Designing a minibinder against a bacterial hydrogenase maturation protease

Target sequence: MTSNATPFTVQLRSDGYLVLPVSLAQRFFPADTLLAMPRGNELWLLPTRGPGGGGLLLKQRNPAGDRSVLVREVLHDDGPTGDLPAFWDDERGALRVALVPASSMTTQMTTHSFTDIS

Starting binder sequence: PSILEKIFEIIKRRFGDDSDEVREVYELLYELEKYSPEILSFVYRVLERFESKDEMSIEVLLEILERLLRVFQ

Here is the predicted structure of the unmutated complex.
Amino acid sequence: MTSNATPFTVQLRSDGYLVLPVSLAQRFFPADTLLAMPRGNELWLLPTRGPGGGGLLLKQRNPAGDRSVLVREVLHDDGPTGDLPAFWDDERGALRVALVPASSMTTQMTTHSFTDIS
Amino acid sequence: PSILEKIFEIIKRRFGDDSDEVREVYELLYELEKYSPEILSFVYRVLERFESKDEMSIEVLLEILERLLRVFQ
């Protein structure tokens, strides 16, 4: 059994689009549709079977070929933006994105930035 | 009306209430409510979006509800 802790990074843009790297999107969302469900401090992305399958459409709008999906309607608050960690939960069939506020992640990002600050 | 009643209204309006599939949808909704009452708000938003697009079949709805149950089990 492969590890279910495969680390991924997705990007939540301030305009409400969630950007999935092309390799992640092709691997877990081959039909280019998903349900986006907020759950606690996570956003759960459940693949669906394609257009007409009840989900949001992933669009290739990034020059690198990444996929994007508008998640503003399911995220009612101004959530964190930027790079967010994600992992695939094989048991539940979902990509779980951690909604960690960028301003609250002072230890990791701030430490790396401030080691260079005079 | 409660969020569950609003969901039932959409389902009845769209699919009727005389099929085995509709009965199974109701059973799945009651199961989901036991795990998380807030999940019904999510289901309602999904149904509203898909009703406006006329893209929802009963088989798709069943699949979505079963997938959601797996999230909470």

All structures and outcomes here are computed predictions, untested by experiment.

Q: The reference, meaning the best design so far, is initially the starting binder. Its R45 grazes target P38, while F50 and V60 rest on target loop residues G54 and G53. How does a mutant with R45W, F50G and V60L compare?

A: It probably underperforms the reference. No reliable bound arrangement emerges. Glycine removes the ring that covers target G54, a possible cost, but the three mutations cannot be separated.

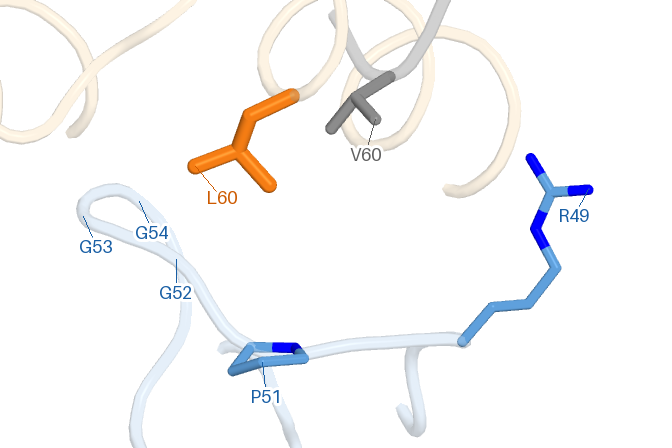
Binder V60L near target R49 and P51 to G54, with the old side chain gray, the new one orange and target residues blue. Only one of the repeated predictions is pictured each time, with dashes for its possible hydrogen bonds; some don't hold up in repeat predictions, and the text doesn't count them.

Q: Binder I39 lies against target M37, and R45 skims target P38. Would I39T with R45V hurt binding?

A: Yes, it's predicted to hurt, and the binder's placement becomes uncertain. Threonine is smaller and more polar than isoleucine, so it may suit the greasy methionine less well.

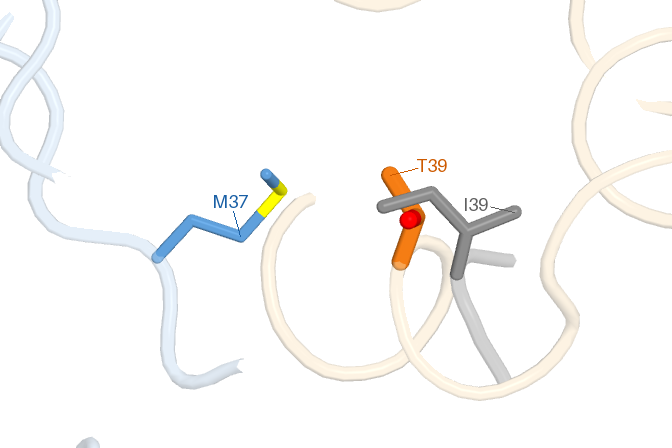
Binder I39T beside target M37.

Q: Binder F42 covers target A36 and M37, and binder R49 leans on target L56. How would you describe the impact of F42L and R49M on binding?

A: Negative, most likely. The mutant finds no convincing fit. Both replacements are hydrophobic, so greasiness alone seems insufficient to hold these positions.

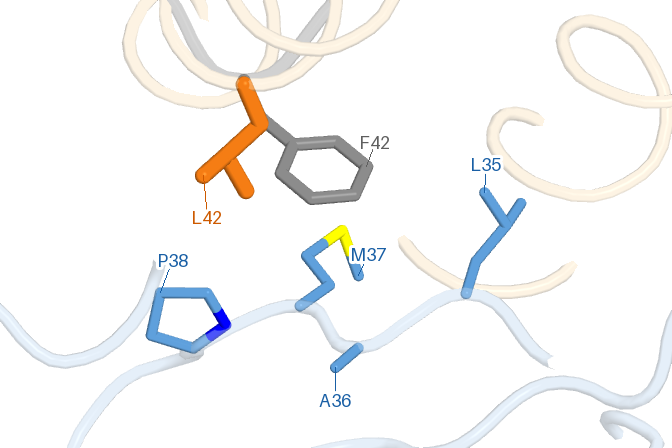
Binder F42L, laid onto the reference pose, beside target L35, A36, M37 and P38.

Q: Binder E63 forms a salt bridge with target R49, I64 touches target L35, and R70 hydrogen-bonds to the backbone of target E91. How do E63Y, I64L and R70W fare together?

A: The mutant probably falls short of the reference, with no dependable pose. Tyrosine cannot make the salt bridge and tryptophan lacks arginine's flexible reach, so lost polar anchors are a plausible cause.

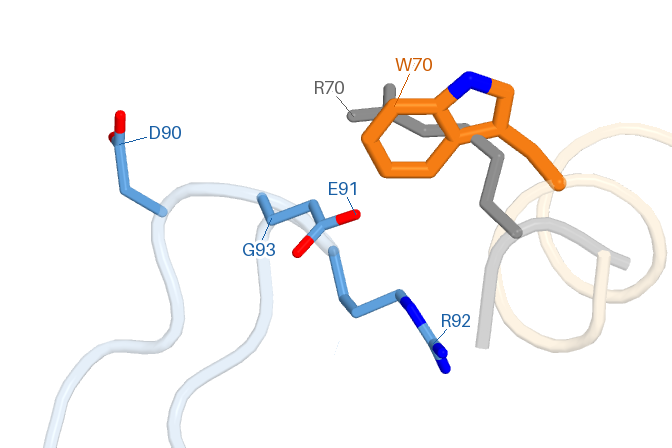
Binder R70W near target D90, E91, R92 and G93.

Q: Binder R49 contacts target L56, while binder E63 pairs with the target's own R49. Would R49H and E63Q weaken binding?

A: Yes, they are predicted to, and the docking is unresolved. Glutamine keeps glutamate's shape without its charge, which may matter opposite an arginine, though the shorter histidine could equally be responsible.

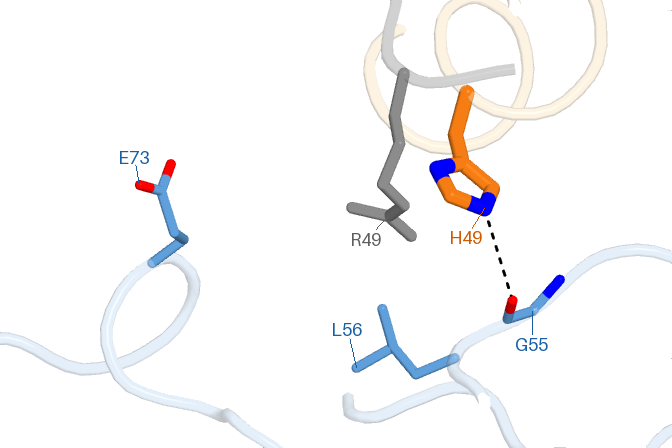
Binder R49H near target G55, L56 and E73.

Q: Binder V71 nestles among target M37, R39 and W44, making backbone hydrogen bonds to target R39 and R92. What is the impact of V71L together with R49L, at the binder position touching target L56?

A: Negative, most likely, with no trustworthy complex to inspect. Leucine may crowd position 71, but the binder also loses R49 again.

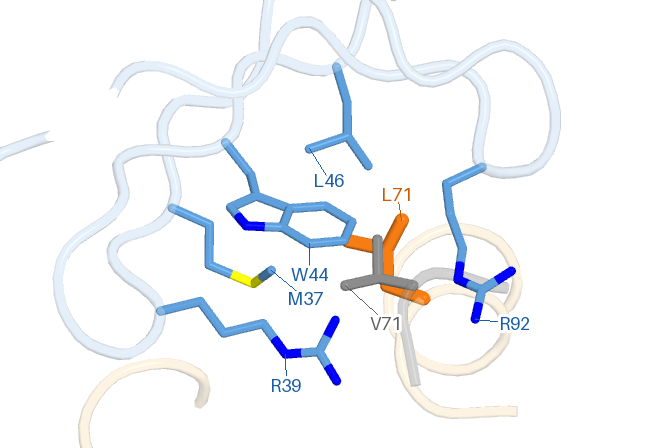
Binder V71L among target M37, R39, W44, L46 and R92.

Q: Binder V60 meets target G53, and L68 meets target M37. How does a mutant with V60Q and L68S compare?

A: It probably does worse than the reference, and its position on the target is unclear. Making both hydrophobic side chains polar may weaken the packing of the binder's fourth helix.

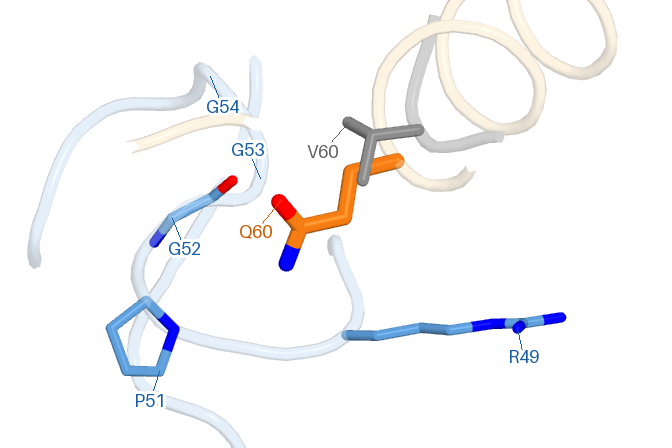
Binder V60Q near target R49 and P51 to G54.

Q: Binder F50 rests on target G54, L68 on target M37, and V71 on target M37, R39 and W44. Would F50M, L68I and V71A hurt binding?

A: No, they are predicted to help greatly, and this mutant becomes the reference. M50 now meets target G53, I68 shifts to target L35, and A71 keeps both the contact with target W44 and the backbone bond to target R39. Binder V46 and I64 also reach the glycine loop, and binder R49 bonds to the backbone of target G54. Trimming bulk may let the helices seat more closely, though no single mutation can claim the gain.

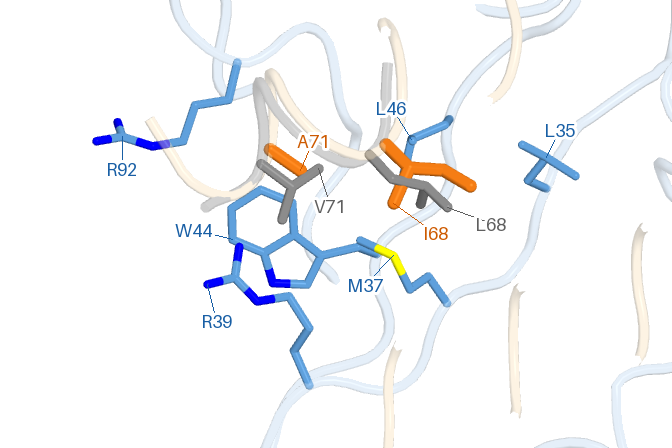
Binder V71A and L68I with target L35, M37, R39, W44, L46 and R92.

Q: Binder K53 has no lasting target contact, and F72 lies against target M37 and R39. How would you describe the impact of K53R and F72V?

A: Positive, most likely, and both are carried forward. R53 hydrogen-bonds to the backbone of target G55, while V72 only brushes its target neighbours. Binder F42 gains target P38 and A71 gains target L46, although V46 leaves target G54. Arginine's long, multi-donor side chain plausibly suits the exposed backbone of a glycine loop.

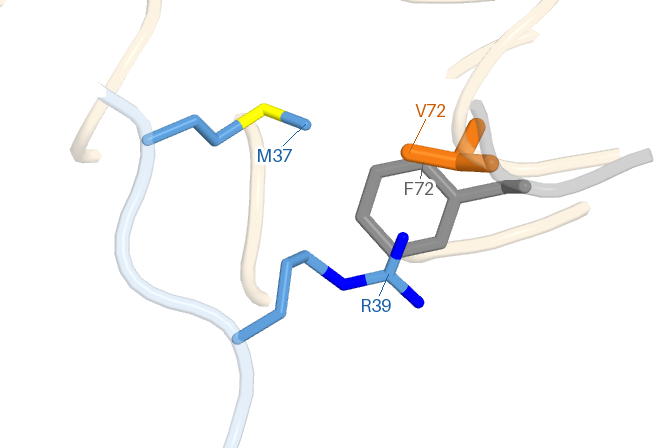
Binder F72V beside target M37 and R39.

Q: Binder V60 grazes target G52 and G53, and Q73 grazes target R92. A71 sits against target W44 and L46, with a backbone bond to target R39. How do V60S, A71W and Q73D fare?

A: The mutant probably underperforms the reference by a wide margin. S60 hardly reaches the target, W71 trades target W44 for M37, and both W71 and D73 make backbone bonds to target R92. Binder I68 loses target L35, and E63 no longer lies against target R49. The large ring may shift the helix, outweighing the added bonds.

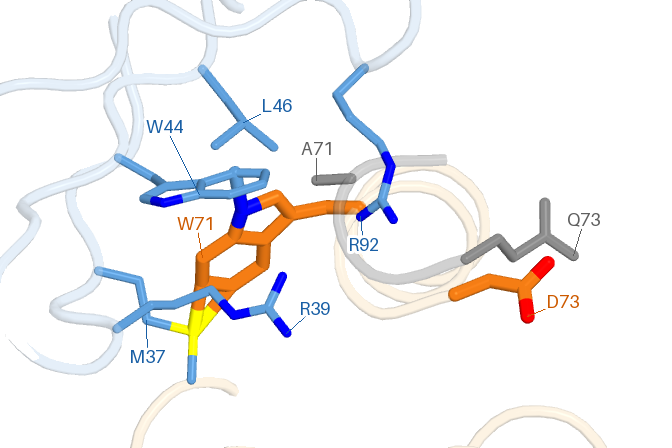
Binder A71W and Q73D with target M37, R39, W44, L46 and R92.

Q: Binder R49 bonds to the backbone of target G54, as does E55, which also touches target G52. Binder I64 contacts target L35 and G53. Would R49A, E55F and I64D hurt binding?

A: Yes, they are predicted to hurt badly, leaving no credible pose. Two side chains able to bond to the loop disappear, and aspartate puts a charge against a leucine. Either could be costly.

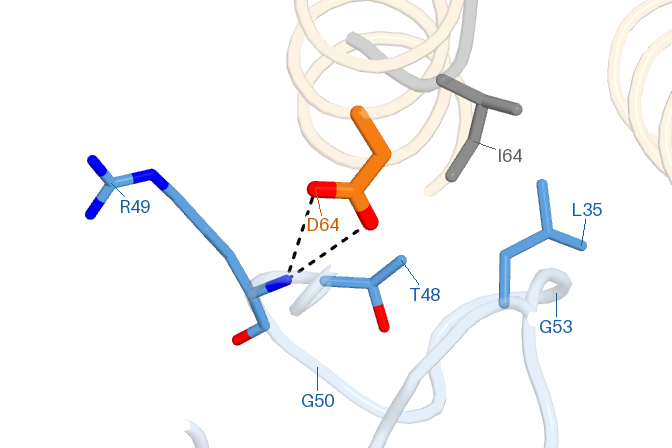
Binder I64D near target L35, T48, R49, G50 and G53.

Q: Binder F42 spans target L35 to P38. R67 touches target P47 and T48 and bonds to the P47 backbone, but sits near the like-charged target R49. What is the impact of F42W and R67W?

A: Strongly negative, most likely. W42 keeps its contacts and adds a backbone bond to target A36, while W67 meets target L46 and bonds to the backbone of target R92. However, binder I68 slips from target L35 to M37, and R70 loses its bond to target D90. The bulky rings may displace their neighbours.

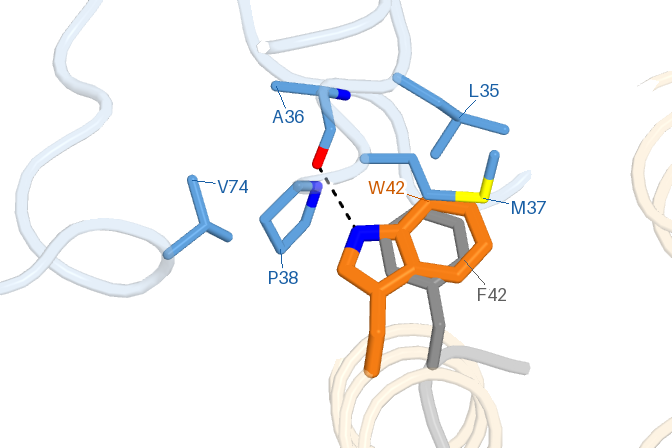
Binder F42W beside target L35 to P38 and V74.

Q: Binder F42 covers target L35 to P38, R53 bonds to target G55, and A71 touches target W44 and L46. How does a mutant with F42W, R53K and A71G compare?

A: It probably falls far below the reference. W42 again bonds to target A36, K53 makes no stable contact, and G71 keeps only its backbone bond to target R39. The same changes at binder I68 and R70 recur, suggesting that W42 causes them. Losing the arginine and alanine's methyl group may add to the cost.

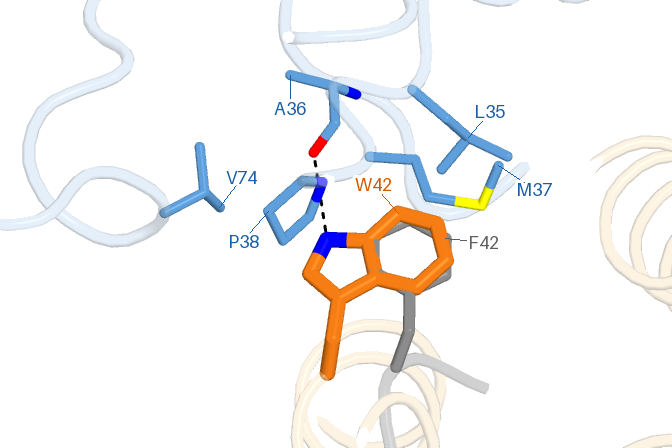
Binder F42W with target L35, A36, M37, P38 and V74.

Q: Binder F42 and V46 share target L35, with F42 extending to target P38, and A71 meets target W44 and L46. Would F42A, V46L and A71V hurt binding?

A: Yes, a large loss is predicted. A42 only skims target A36 and V74, while the binder's new L46 adds target G54 and V71 adds target M37. Binder I64 loses target L35. Alanine may be too small to cover the strand, and restoring valine at 71 may undo part of the earlier gain.

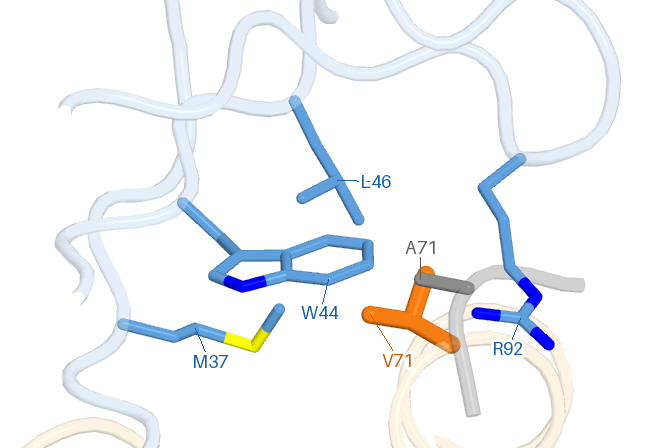
Binder A71V among target M37, W44, L46 and R92.

Q: Binder S36 makes no persistent target contact. R67 lies along target P47 and T48, bonded to the P47 backbone and close to target R49. How would you describe the impact of S36D and R67I?

A: Positive, most likely, so this mutant becomes the reference. D36 forms a salt bridge with target R39, and I67 settles against target L46 and T48, though binder A71 loses its backbone bond to target R39. The gain plausibly comes from adding an attractive charge pair and replacing a repulsive one with compact hydrophobic packing.

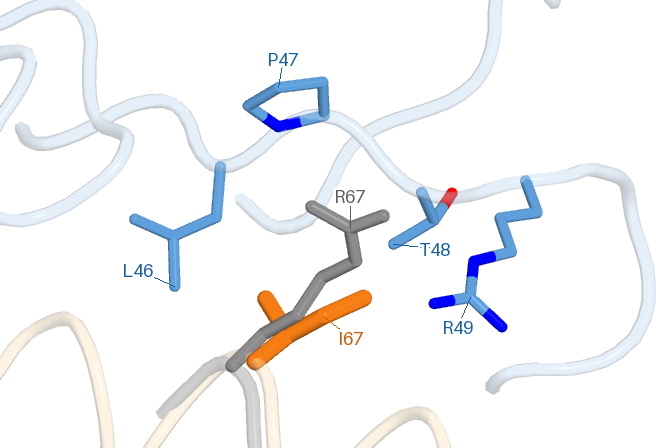
Binder R67I near target L46, P47, T48 and R49.

Q: Binder F42 now covers target L35, A36 and M37, while R53 touches target G54 and bonds to target G55. How do F42D and R53Q fare?

A: The mutant probably underperforms the reference. D42 retains only target M37, and Q53 has no lasting contact. A charge on a hydrophobic patch and a lost loop bond are both likely liabilities, which binder V46 regaining target G54 does not appear to offset.

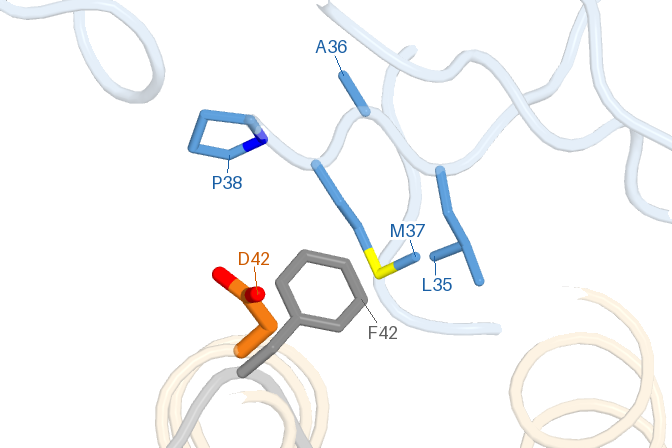
Binder F42D beside target L35, A36, M37 and P38.

Q: Binder F42 lies across target L35 to M37, and E55 touches target G52. Would F42V and E55M hurt binding?

A: No, likely no real effect, and the reference stays. V42 touches only target M37, but M55 reaches target P51 as well as G52, and binder R49 picks up target L56. Such gains may balance the losses, so phenylalanine at 42 seems replaceable in this combination.

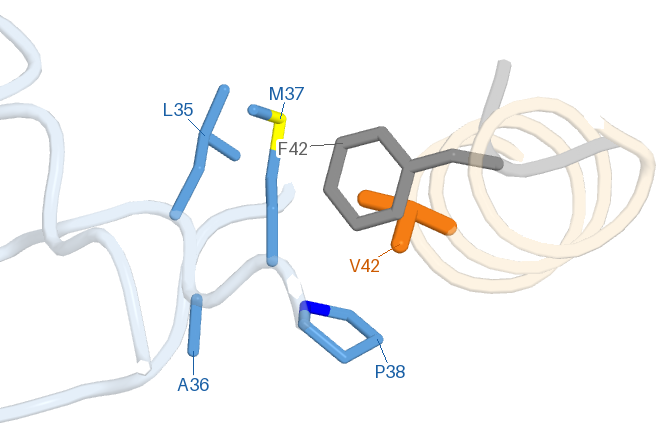
Binder F42V beside target L35, A36, M37 and P38.

Q: Binder E55 touches target G52, I67 contacts target L46 and T48, and V72 brushes target M37 and R39. What is the impact of E55W, I67L and V72I?

A: Negative, most likely. W55 only grazes target G52, L67 keeps target L46 but loses T48, and I72 rests on target R39. Isoleucine's branching may fit position 67 better than leucine's, but these small contact changes do not settle the cause.

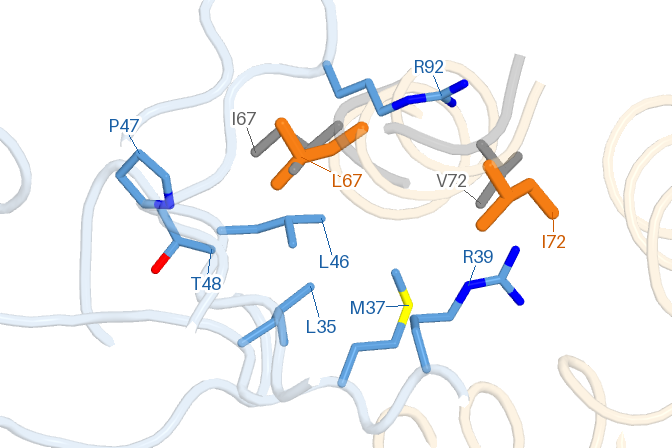
Binder I67L and V72I with target L35, M37, R39, L46, P47, T48 and R92.

The best design overall carries S36D, F50M, K53R, R67I, L68I, V71A and F72V. It is predicted to bind far better than the starting binder, with a confidently modelled interface.

Final binder sequence: PSILEKIFEIIKRRFGDDSDEVREVYELLYELEKYDPEILSFVYRVLERMESRDEMSIEVLLEILEIILRAVQ

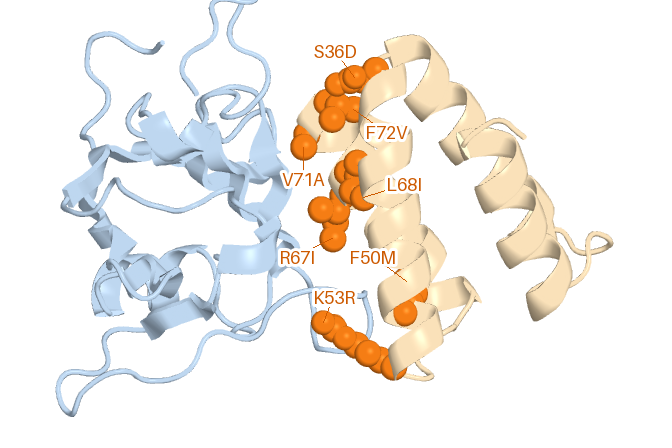
The final complex, with the target pale blue, the binder pale orange and side chains that differ from the start as orange spheres.

The predictions favor covering the target's hydrophobic strands with closely fitted side chains: binder I39 and F42 over target M37, F42, V46, I64 and I68 around target L35, I67 on target L46 and T48, and a small A71 against target W44 and L46. Along the target's glycine loop, they favor M50 for packing and arginines at binder 49 and 53 for backbone hydrogen bonds. Acidic binder D36 and E63 pair with target R39 and R49, while binder R70 bonds to the backbone of target D90 and E91.

The predictions disfavor tryptophan at binder 42, 67 or 71, alanine at 42, anything larger or smaller than alanine at 71, polar or charged residues on the hydrophobic face, and replacing binder R49, R53 or E63. Every mutant combines several mutations, so each of these preferences remains an inference.